A binder for this site on the reactive intermediate/imine deaminase from Vibrionaceae had to match two kinds of surface at once. One was a loop rich in charged side chains, and the other was a helical face on which nonpolar residues lay among amides and further charges. Covering a polar group costs it the water around it, so the problem was to supply new partners while still making a close fit.

Target sequence: MKVDVVFADSAPKAVGCYCHMAVIGNTGYISGQLPLDPISMKIEGETAKEQAIQSLNNLQAILNENGLSKESVAKTVIYLKYISDFSEVNEIYSSFFGSHTPARSCFSVQALPMNALVEIEAIVAI

Starting antibody Fv: VH: QITLKESGPTLVKPTQTLTLTCTVSGFSLTDYAVHWIRQPPGKALEWLGVIDDDDIKAYNAAFMSRLTITKDNSKNQVVLTMNNMDPVDTATYYCARLKKKRSDPVYWGQGTLVTVSS VL: DIQMTQSPSSLSASVGDRVTITCKASQDNIYFYAWYQQKPGKAPKLLIYDFDILETGVPDRFSGSGYGTDFTFTISSLQPEDIATYFCQQRTNWIYTFGQGTKLEIK

Predicted starting complex, target first:
Amino acid sequence: MKVDVVFADSAPKAVGCYCHMAVIGNTGYISGQLPLDPISMKIEGETAKEQAIQSLNNLQAILNENGLSKESVAKTVIYLKYISDFSEVNEIYSSFFGSHTPARSCFSVQALPMNALVEIEAIVAI
Amino acid sequence: QITLKESGPTLVKPTQTLTLTCTVSGFSLTDYAVHWIRQPPGKALEWLGVIDDDDIKAYNAAFMSRLTITKDNSKNQVVLTMNNMDPVDTATYYCARLKKKRSDPVYWGQGTLVTVSS
Amino acid sequence: DIQMTQSPSSLSASVGDRVTITCKASQDNIYFYAWYQQKPGKAPKLLIYDFDILETGVPDRFSGSGYGTDFTFTISSLQPEDIATYFCQQRTNWIYTFGQGTKLEIK
């Protein structure tokens, strides 16, 4: 079974040894989305709420370029710098998915790249 | 007091290049982005582009082929250059600064009307 | 390319009325929304930014709500000084887009 790698032009450029999505069979593994603006490649937003919006919009860009929708998302992982930001991040997350309820893990970490407050990864059905 | 002021020609002929200067006061261009926004008479605002504190630029896709934004931090000036002007480019041109490094325009210049006609 | 469509394009209301203006983005995203008031011959004035946050000095009769592609601006009790054109604005990825405006008049 081969692994196909996919890149998205409207998401932040993949600047290392990773792709936007790796596909095996009928499953896509979307790289964790830092809250980077795709033009400036800088962290967008000062709060976890603002950063979560950007991370989710980066996820949406990858979904759109691959003909997928939010309903294709089977699982998410939300990485937080501070667990106390969960409530405000969850508000944005819930607005993003609406009635769709992916499996979810959420926890805090010691640090995220570029001093981000949030990073969001997803696993999707192709 | 934070101020921005647009200056340059008020009349430009079709096909000519427009150059407008935004002179800022009360803040440093090494700390804040400056945006250019225009408004044709009686019409909606149109965002043109931005230059940030690190000289990173972004342009509206509809204008990017003929639009350049530059700045001189020591002169407190941001310069808009727009090539190949057309009568539809007649508008009031504003420069603006955001409240924070990344937010929405809150400090606006008074604007300068640029008319493009023969 | 993101388009912002405001409704209605013009509106007449009486002093004391509740006024509602809506804005829709053409693409499915979560945008940072702002609302501006513009009076003739003047630069736009920021009223609301980041969905529902009032700018300094803006009366609390102005409010914003909504996320995603649908965003609402409300004046709870219209005052004579509120005659103006109102614009929505989004920002995403350093790109700013304005709605076409809603001209508000007093009956």

Residues are numbered sequentially along each chain, with H: marking the heavy chain, L: the light chain and no prefix the target. All structures and effects described here came from computation, and none was measured in the laboratory. Each step applied a pair of swaps to the working design, meaning the best variant up to that point.

## Step 1: H:I56W/L:N93T

The swaps H:I56W/L:N93T were expected to reduce affinity greatly and were set aside. H:I56 had rested against S40, while L:N93 had packed on P38 and made a hydrogen bond to Q54 and a backbone hydrogen bond to D37. The variant could not be placed reliably on the target, so its contacts were unknown. Tryptophan may have crowded the loop, or the shorter threonine may have failed to reach Q54.

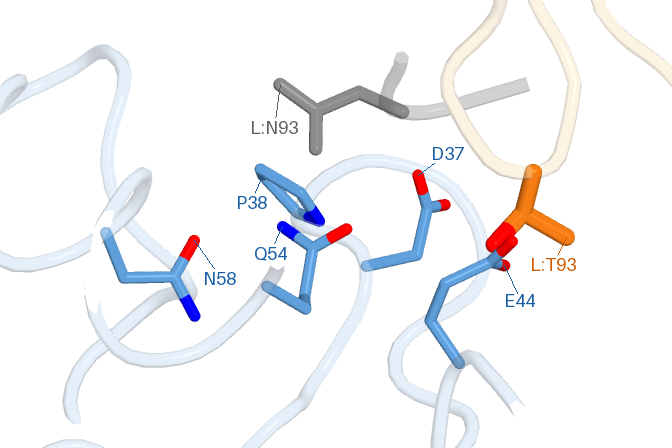
L:N93T is laid onto the earlier design's pose near D37, P38 and Q54, with the old side chain gray, the new one orange and target residues blue. These views use one predicted model apiece and draw its polar contacts as dashes; some don't hold up in repeat predictions, and the text doesn't count them.

## Step 2: L:N29K/L:N93Y

A large loss of affinity was predicted for L:N29K/L:N93Y, which was dropped. L:N29 had lain against N57, and L:N93 between the target loop and Q54. Both small amides gave way to much longer side chains, which suggested crowding, although no trustworthy complex was available to confirm it.

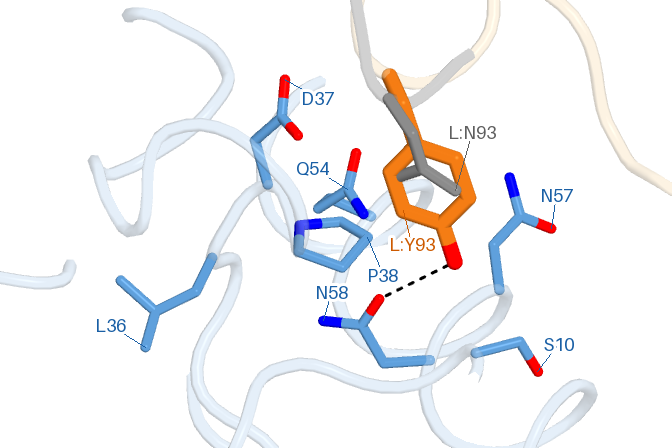
L:N93Y is shown among D37, P38, Q54 and N57.

## Step 3: L:I30Y/L:I95L

With L:I30Y/L:I95L, affinity was expected to fall sharply, and the working design stayed unchanged. L:I30 had occupied the nonpolar patch formed by I53 and F96, and L:I95 had leaned on I39. The new binding mode was uncertain. A bulky, hydroxyl-bearing ring may have suited the patch poorly, but the altered branching at L:95 could also have contributed.

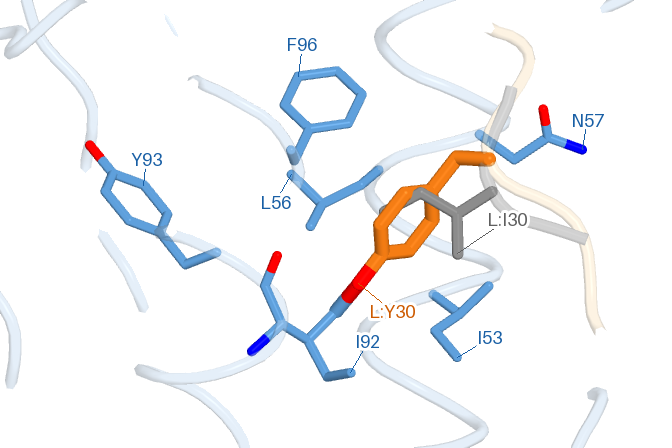
L:I30Y is shown beside I53, L56, N57 and F96.

## Step 4: H:D52N/L:I95T

H:D52N/L:I95T was expected to reduce affinity severely and was not kept. H:D52 had formed a salt bridge with K42, which asparagine, similar in shape but neutral, cannot do. Threonine offered less nonpolar surface to I39 than L:I95 had. The model gave no dependable new contacts, and this step alone could not separate the two effects.

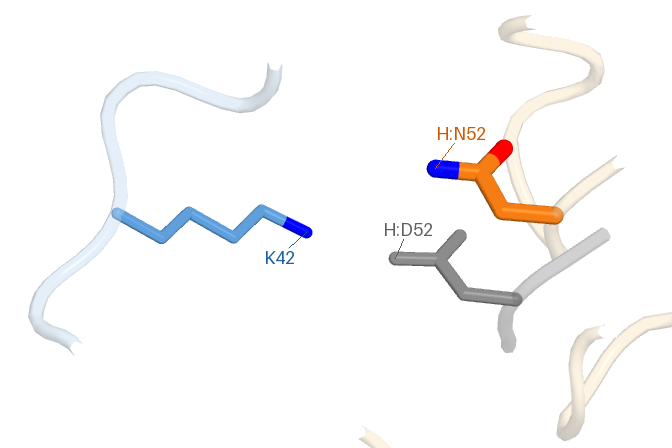
H:D52N is shown with K42.

## Step 5: H:D54E/L:N29D

Predicted affinity declined with H:D54E/L:N29D, so neither swap was retained. H:D54 had also paired with K42, and glutamate preserved its charge while extending it by a methylene group. At L:29, a charge replaced the neutral amide next to N57. Poorer salt bridge geometry or the cost of covering that charge could have been responsible, but the variant's placement was too uncertain to tell.

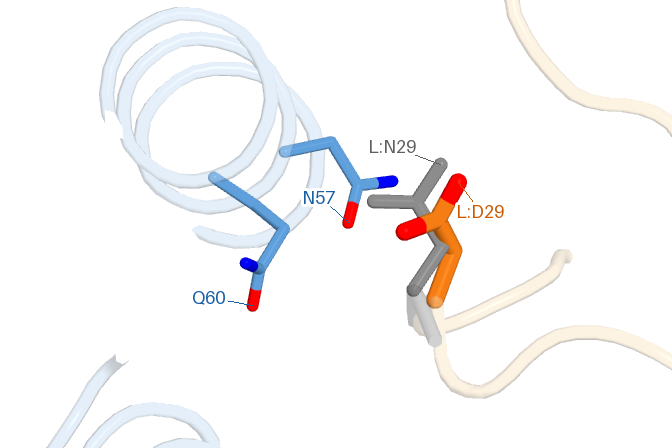
L:N29D is shown near N57 and Q60.

## Step 6: L:I30P/L:N93Y

The pair L:I30P/L:N93Y was expected to reduce affinity by a wide margin and was discarded. Besides its nonpolar packing, L:I30 had made a backbone hydrogen bond to N57. Proline lacks an amide hydrogen and restricts the backbone, so it may have disturbed this arrangement, while tyrosine again removed the partner of Q54. No reliable structure emerged to test either explanation.

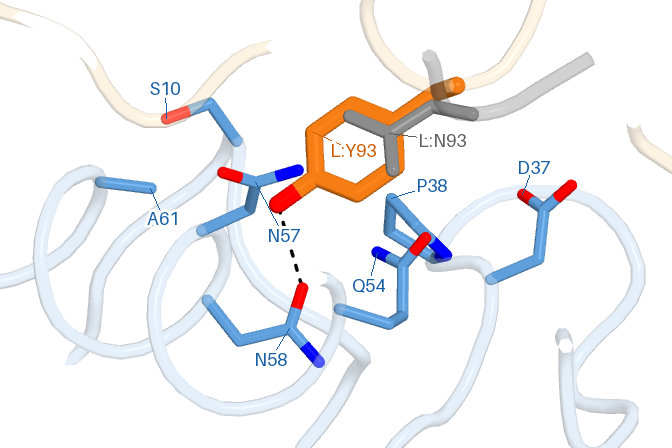
L:N93Y is shown with D37, P38, Q54, N58 and A61.

## Step 7: H:I56E/H:R102Q

For H:I56E/H:R102Q, the prediction was much weaker binding, and the working design was left alone. H:R102 had formed a salt bridge with E44 while lying against the like-charged K42. Glutamine removed the charge behind both attraction and repulsion, and glutamate replaced the nonpolar contact with S40. Relief of the repulsion apparently did not cover the losses, although the new complex could not be modelled with confidence.

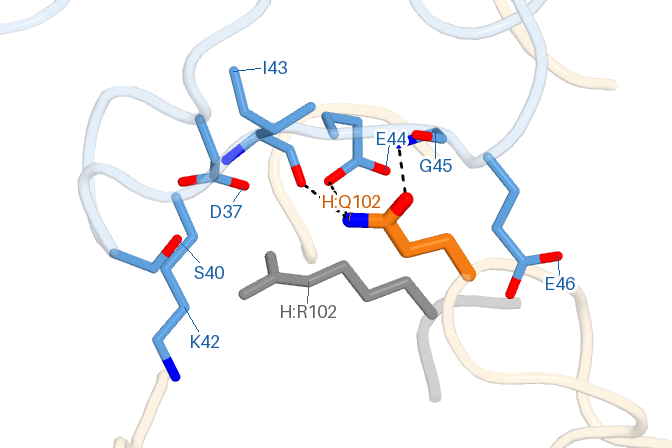
H:R102Q is shown alongside K42, E44 and E46.

## Step 8: H:R102N/L:N29K

A steep drop in affinity was expected from H:R102N/L:N29K, and it was set aside. Asparagine had neither the reach nor the charge to reproduce the salt bridge with E44, and lysine again replaced the amide beside N57. The binding mode was unresolved. Because L:N29K had also been part of step 2, the loss could not be assigned to the arginine alone.

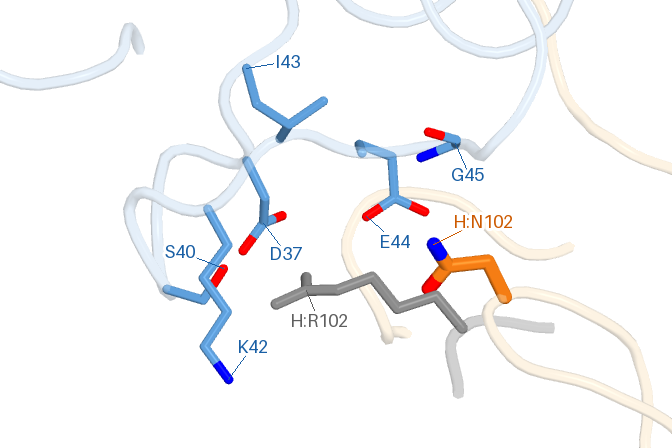
H:R102N is shown near S40, K42 and E44.

## Step 9: L:F51N/L:I95T

L:F51N/L:I95T was expected to enhance affinity and became the working design. L:F51 had packed against I53 and L:I95 against I39, whereas their smaller, polar replacements only grazed those residues. These local changes did not explain the gain. Elsewhere, L:N29 exchanged simple packing on N57 for a hydrogen bond and reached Q60, and H:R102 settled against E44, which suggested a small readjustment of the interface. Since L:I95T was tolerated here, H:D52N became the likelier cause of the loss in step 4.

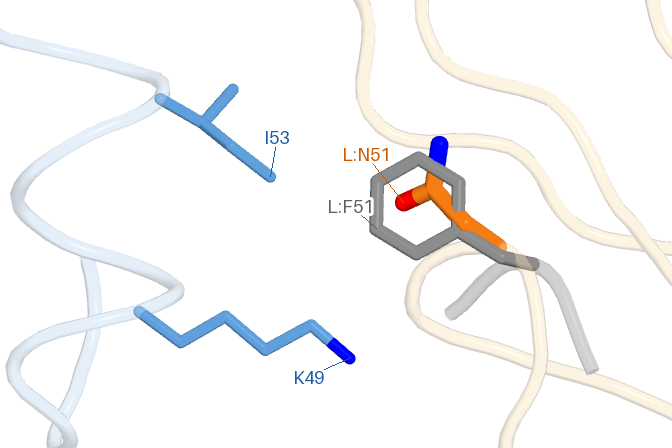
L:F51N is shown with K49 and I53.

## Step 10: H:D52S/L:Y31R

Introducing H:D52S/L:Y31R was expected to reduce affinity, so the design from step 9 stood. Serine gave up the salt bridge to K42 and found no stable contact in its place, while arginine at L:31 merely brushed I53, as tyrosine had. The contact of H:A58 with I39 and the backbone hydrogen bond of L:W94 to D37 also disappeared. Together with step 4, this pointed to a need for negative charge at H:52, though neither step isolated it.

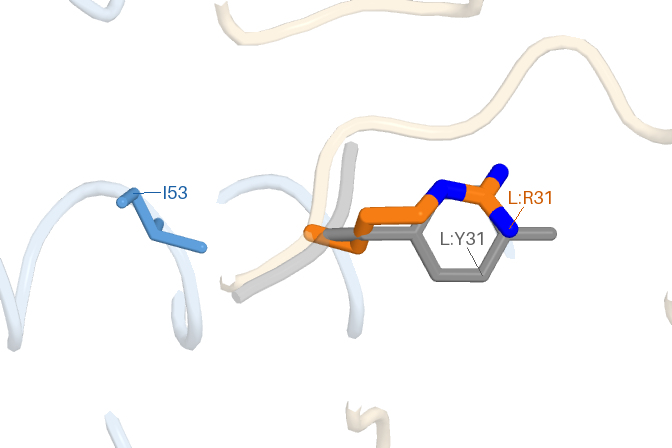
L:Y31R is shown next to I53.

## Step 11: L:T92L/L:W94S

Enhanced affinity was predicted for L:T92L/L:W94S, and both swaps were carried forward. Leucine packed against N57, which threonine had scarcely reached. L:W94 had covered D37, I39 and S40. Serine kept the I39 contact and the backbone hydrogen bond to D37, and it added a further hydrogen bond to that aspartate.

A small hydroxyl plausibly suited the carboxylate better than a broad ring did, although the leucine may have shared the credit. The gain came despite the loss of L:N29 packing on Q60 and of a hydrogen bond from L:N93 to N57.

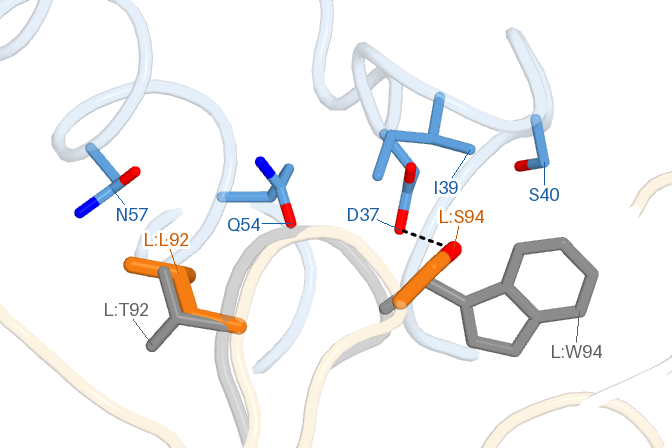
L:T92L/L:W94S is shown with D37, I39, S40, Q54 and N57.

## Step 12: H:K101R/L:I30L

The conservative swaps H:K101R/L:I30L were expected to enhance affinity and joined the working design. Leucine preserved the contacts of L:I30 with I53, F96 and N57 and extended to L56, apparently filling the nonpolar patch more fully. H:K101 had lacked a consistent partner, whereas arginine lay against E46.

The neighbors rearranged as well. H:R102 gained a backbone hydrogen bond to E46, H:K100 lost its packing and salt bridge there, and H:I56 left S40. Either swap could have driven the net improvement.

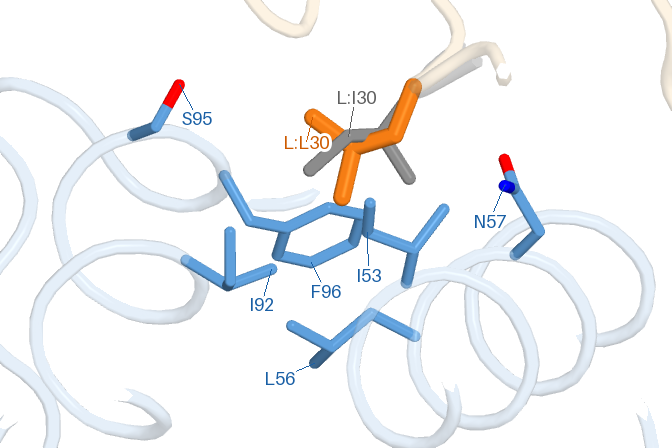
L:I30L is shown among I53, L56, N57 and F96.

## Step 13: L:R91P/L:S94N

Affinity was expected to be greatly reduced by L:R91P/L:S94N, which was not adopted. Proline removed the charge that had paired L:R91 with E44 and may have distorted CDR-L3. Asparagine replaced the serine that had hydrogen-bonded to D37 and touched I39. Without a credible model of the complex, the share of each swap remained unclear.

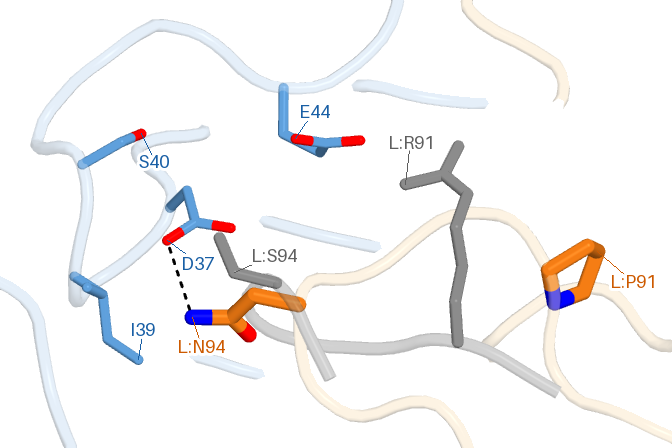
L:R91P/L:S94N is shown with D37, I39, S40 and E44.

## Step 14: L:D50L/L:L92I

L:D50L/L:L92I was expected to enhance affinity and was kept. L:D50 had held a negative charge close to E50, and leucine maintained the packing without that repulsion. Isoleucine at L:92 largely withdrew from N57, while H:I56 regained S40. Removal of the charge conflict was the more plausible source of the benefit, though the swaps were not tested separately.

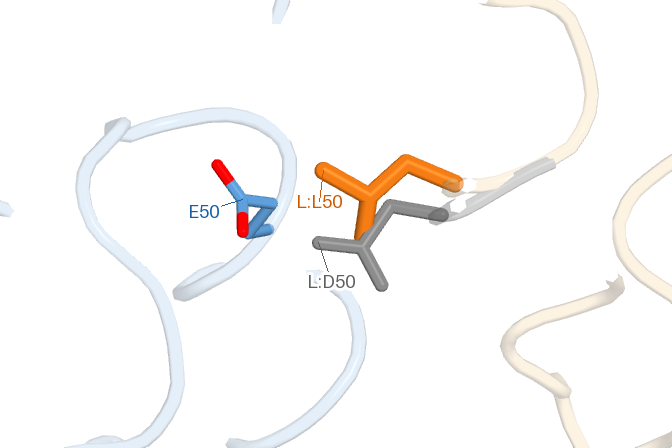
L:D50L is shown against E50.

## The resulting design

The design from step 14 was the best of the series, with a predicted affinity far above that of the start. It differed from the start by H:K101R/L:I30L/L:D50L/L:F51N/L:T92I/L:W94S/L:I95T.

Final sequence: VH: QITLKESGPTLVKPTQTLTLTCTVSGFSLTDYAVHWIRQPPGKALEWLGVIDDDDIKAYNAAFMSRLTITKDNSKNQVVLTMNNMDPVDTATYYCARLKKRRSDPVYWGQGTLVTVSS VL: DIQMTQSPSSLSASVGDRVTITCKASQDNLYFYAWYQQKPGKAPKLLIYLNDILETGVPDRFSGSGYGTDFTFTISSLQPEDIATYFCQQRINSTYTFGQGTKLEIK

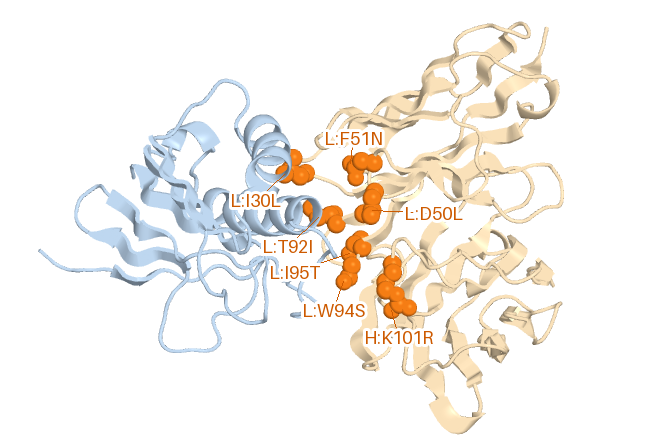
The whole final complex is shown with the target pale blue, the binder pale orange and the side chains that differ from the start as orange spheres.

## What the target favored

Along the target loop, the predictions favored complementary charges and compact polar groups. In the final model, the acidic H:D52, H:D53 and H:D54 gathered around K42, and L:R91 paired with E44. H:R101 and H:R102 engaged E46, with the salt bridge of H:R102 now directed to E50 on the adjoining helix. A small hydroxyl at L:94 suited D37, and asparagine at L:93 spanned P38 and Q54. The aliphatic H:I56 and H:A58 covered I39.

On the helices, the favored arrangement placed leucine at L:30 against I53, L56 and F96, the ring of L:F32 over E50 and I53, and an uncharged side chain at L:50. The framework residue L:Y67 hydrogen-bonded to K49 and E91, while L:D28 and L:D52 paired with K70 and K49, respectively.

Because every swap had a companion, the cautions remained inferences. The predictions argued against neutralizing H:D52, H:R102 or L:R91, replacing L:N93 or H:I56, putting a charge at L:29, placing proline or tyrosine at L:30, and leaving an acid beside E50.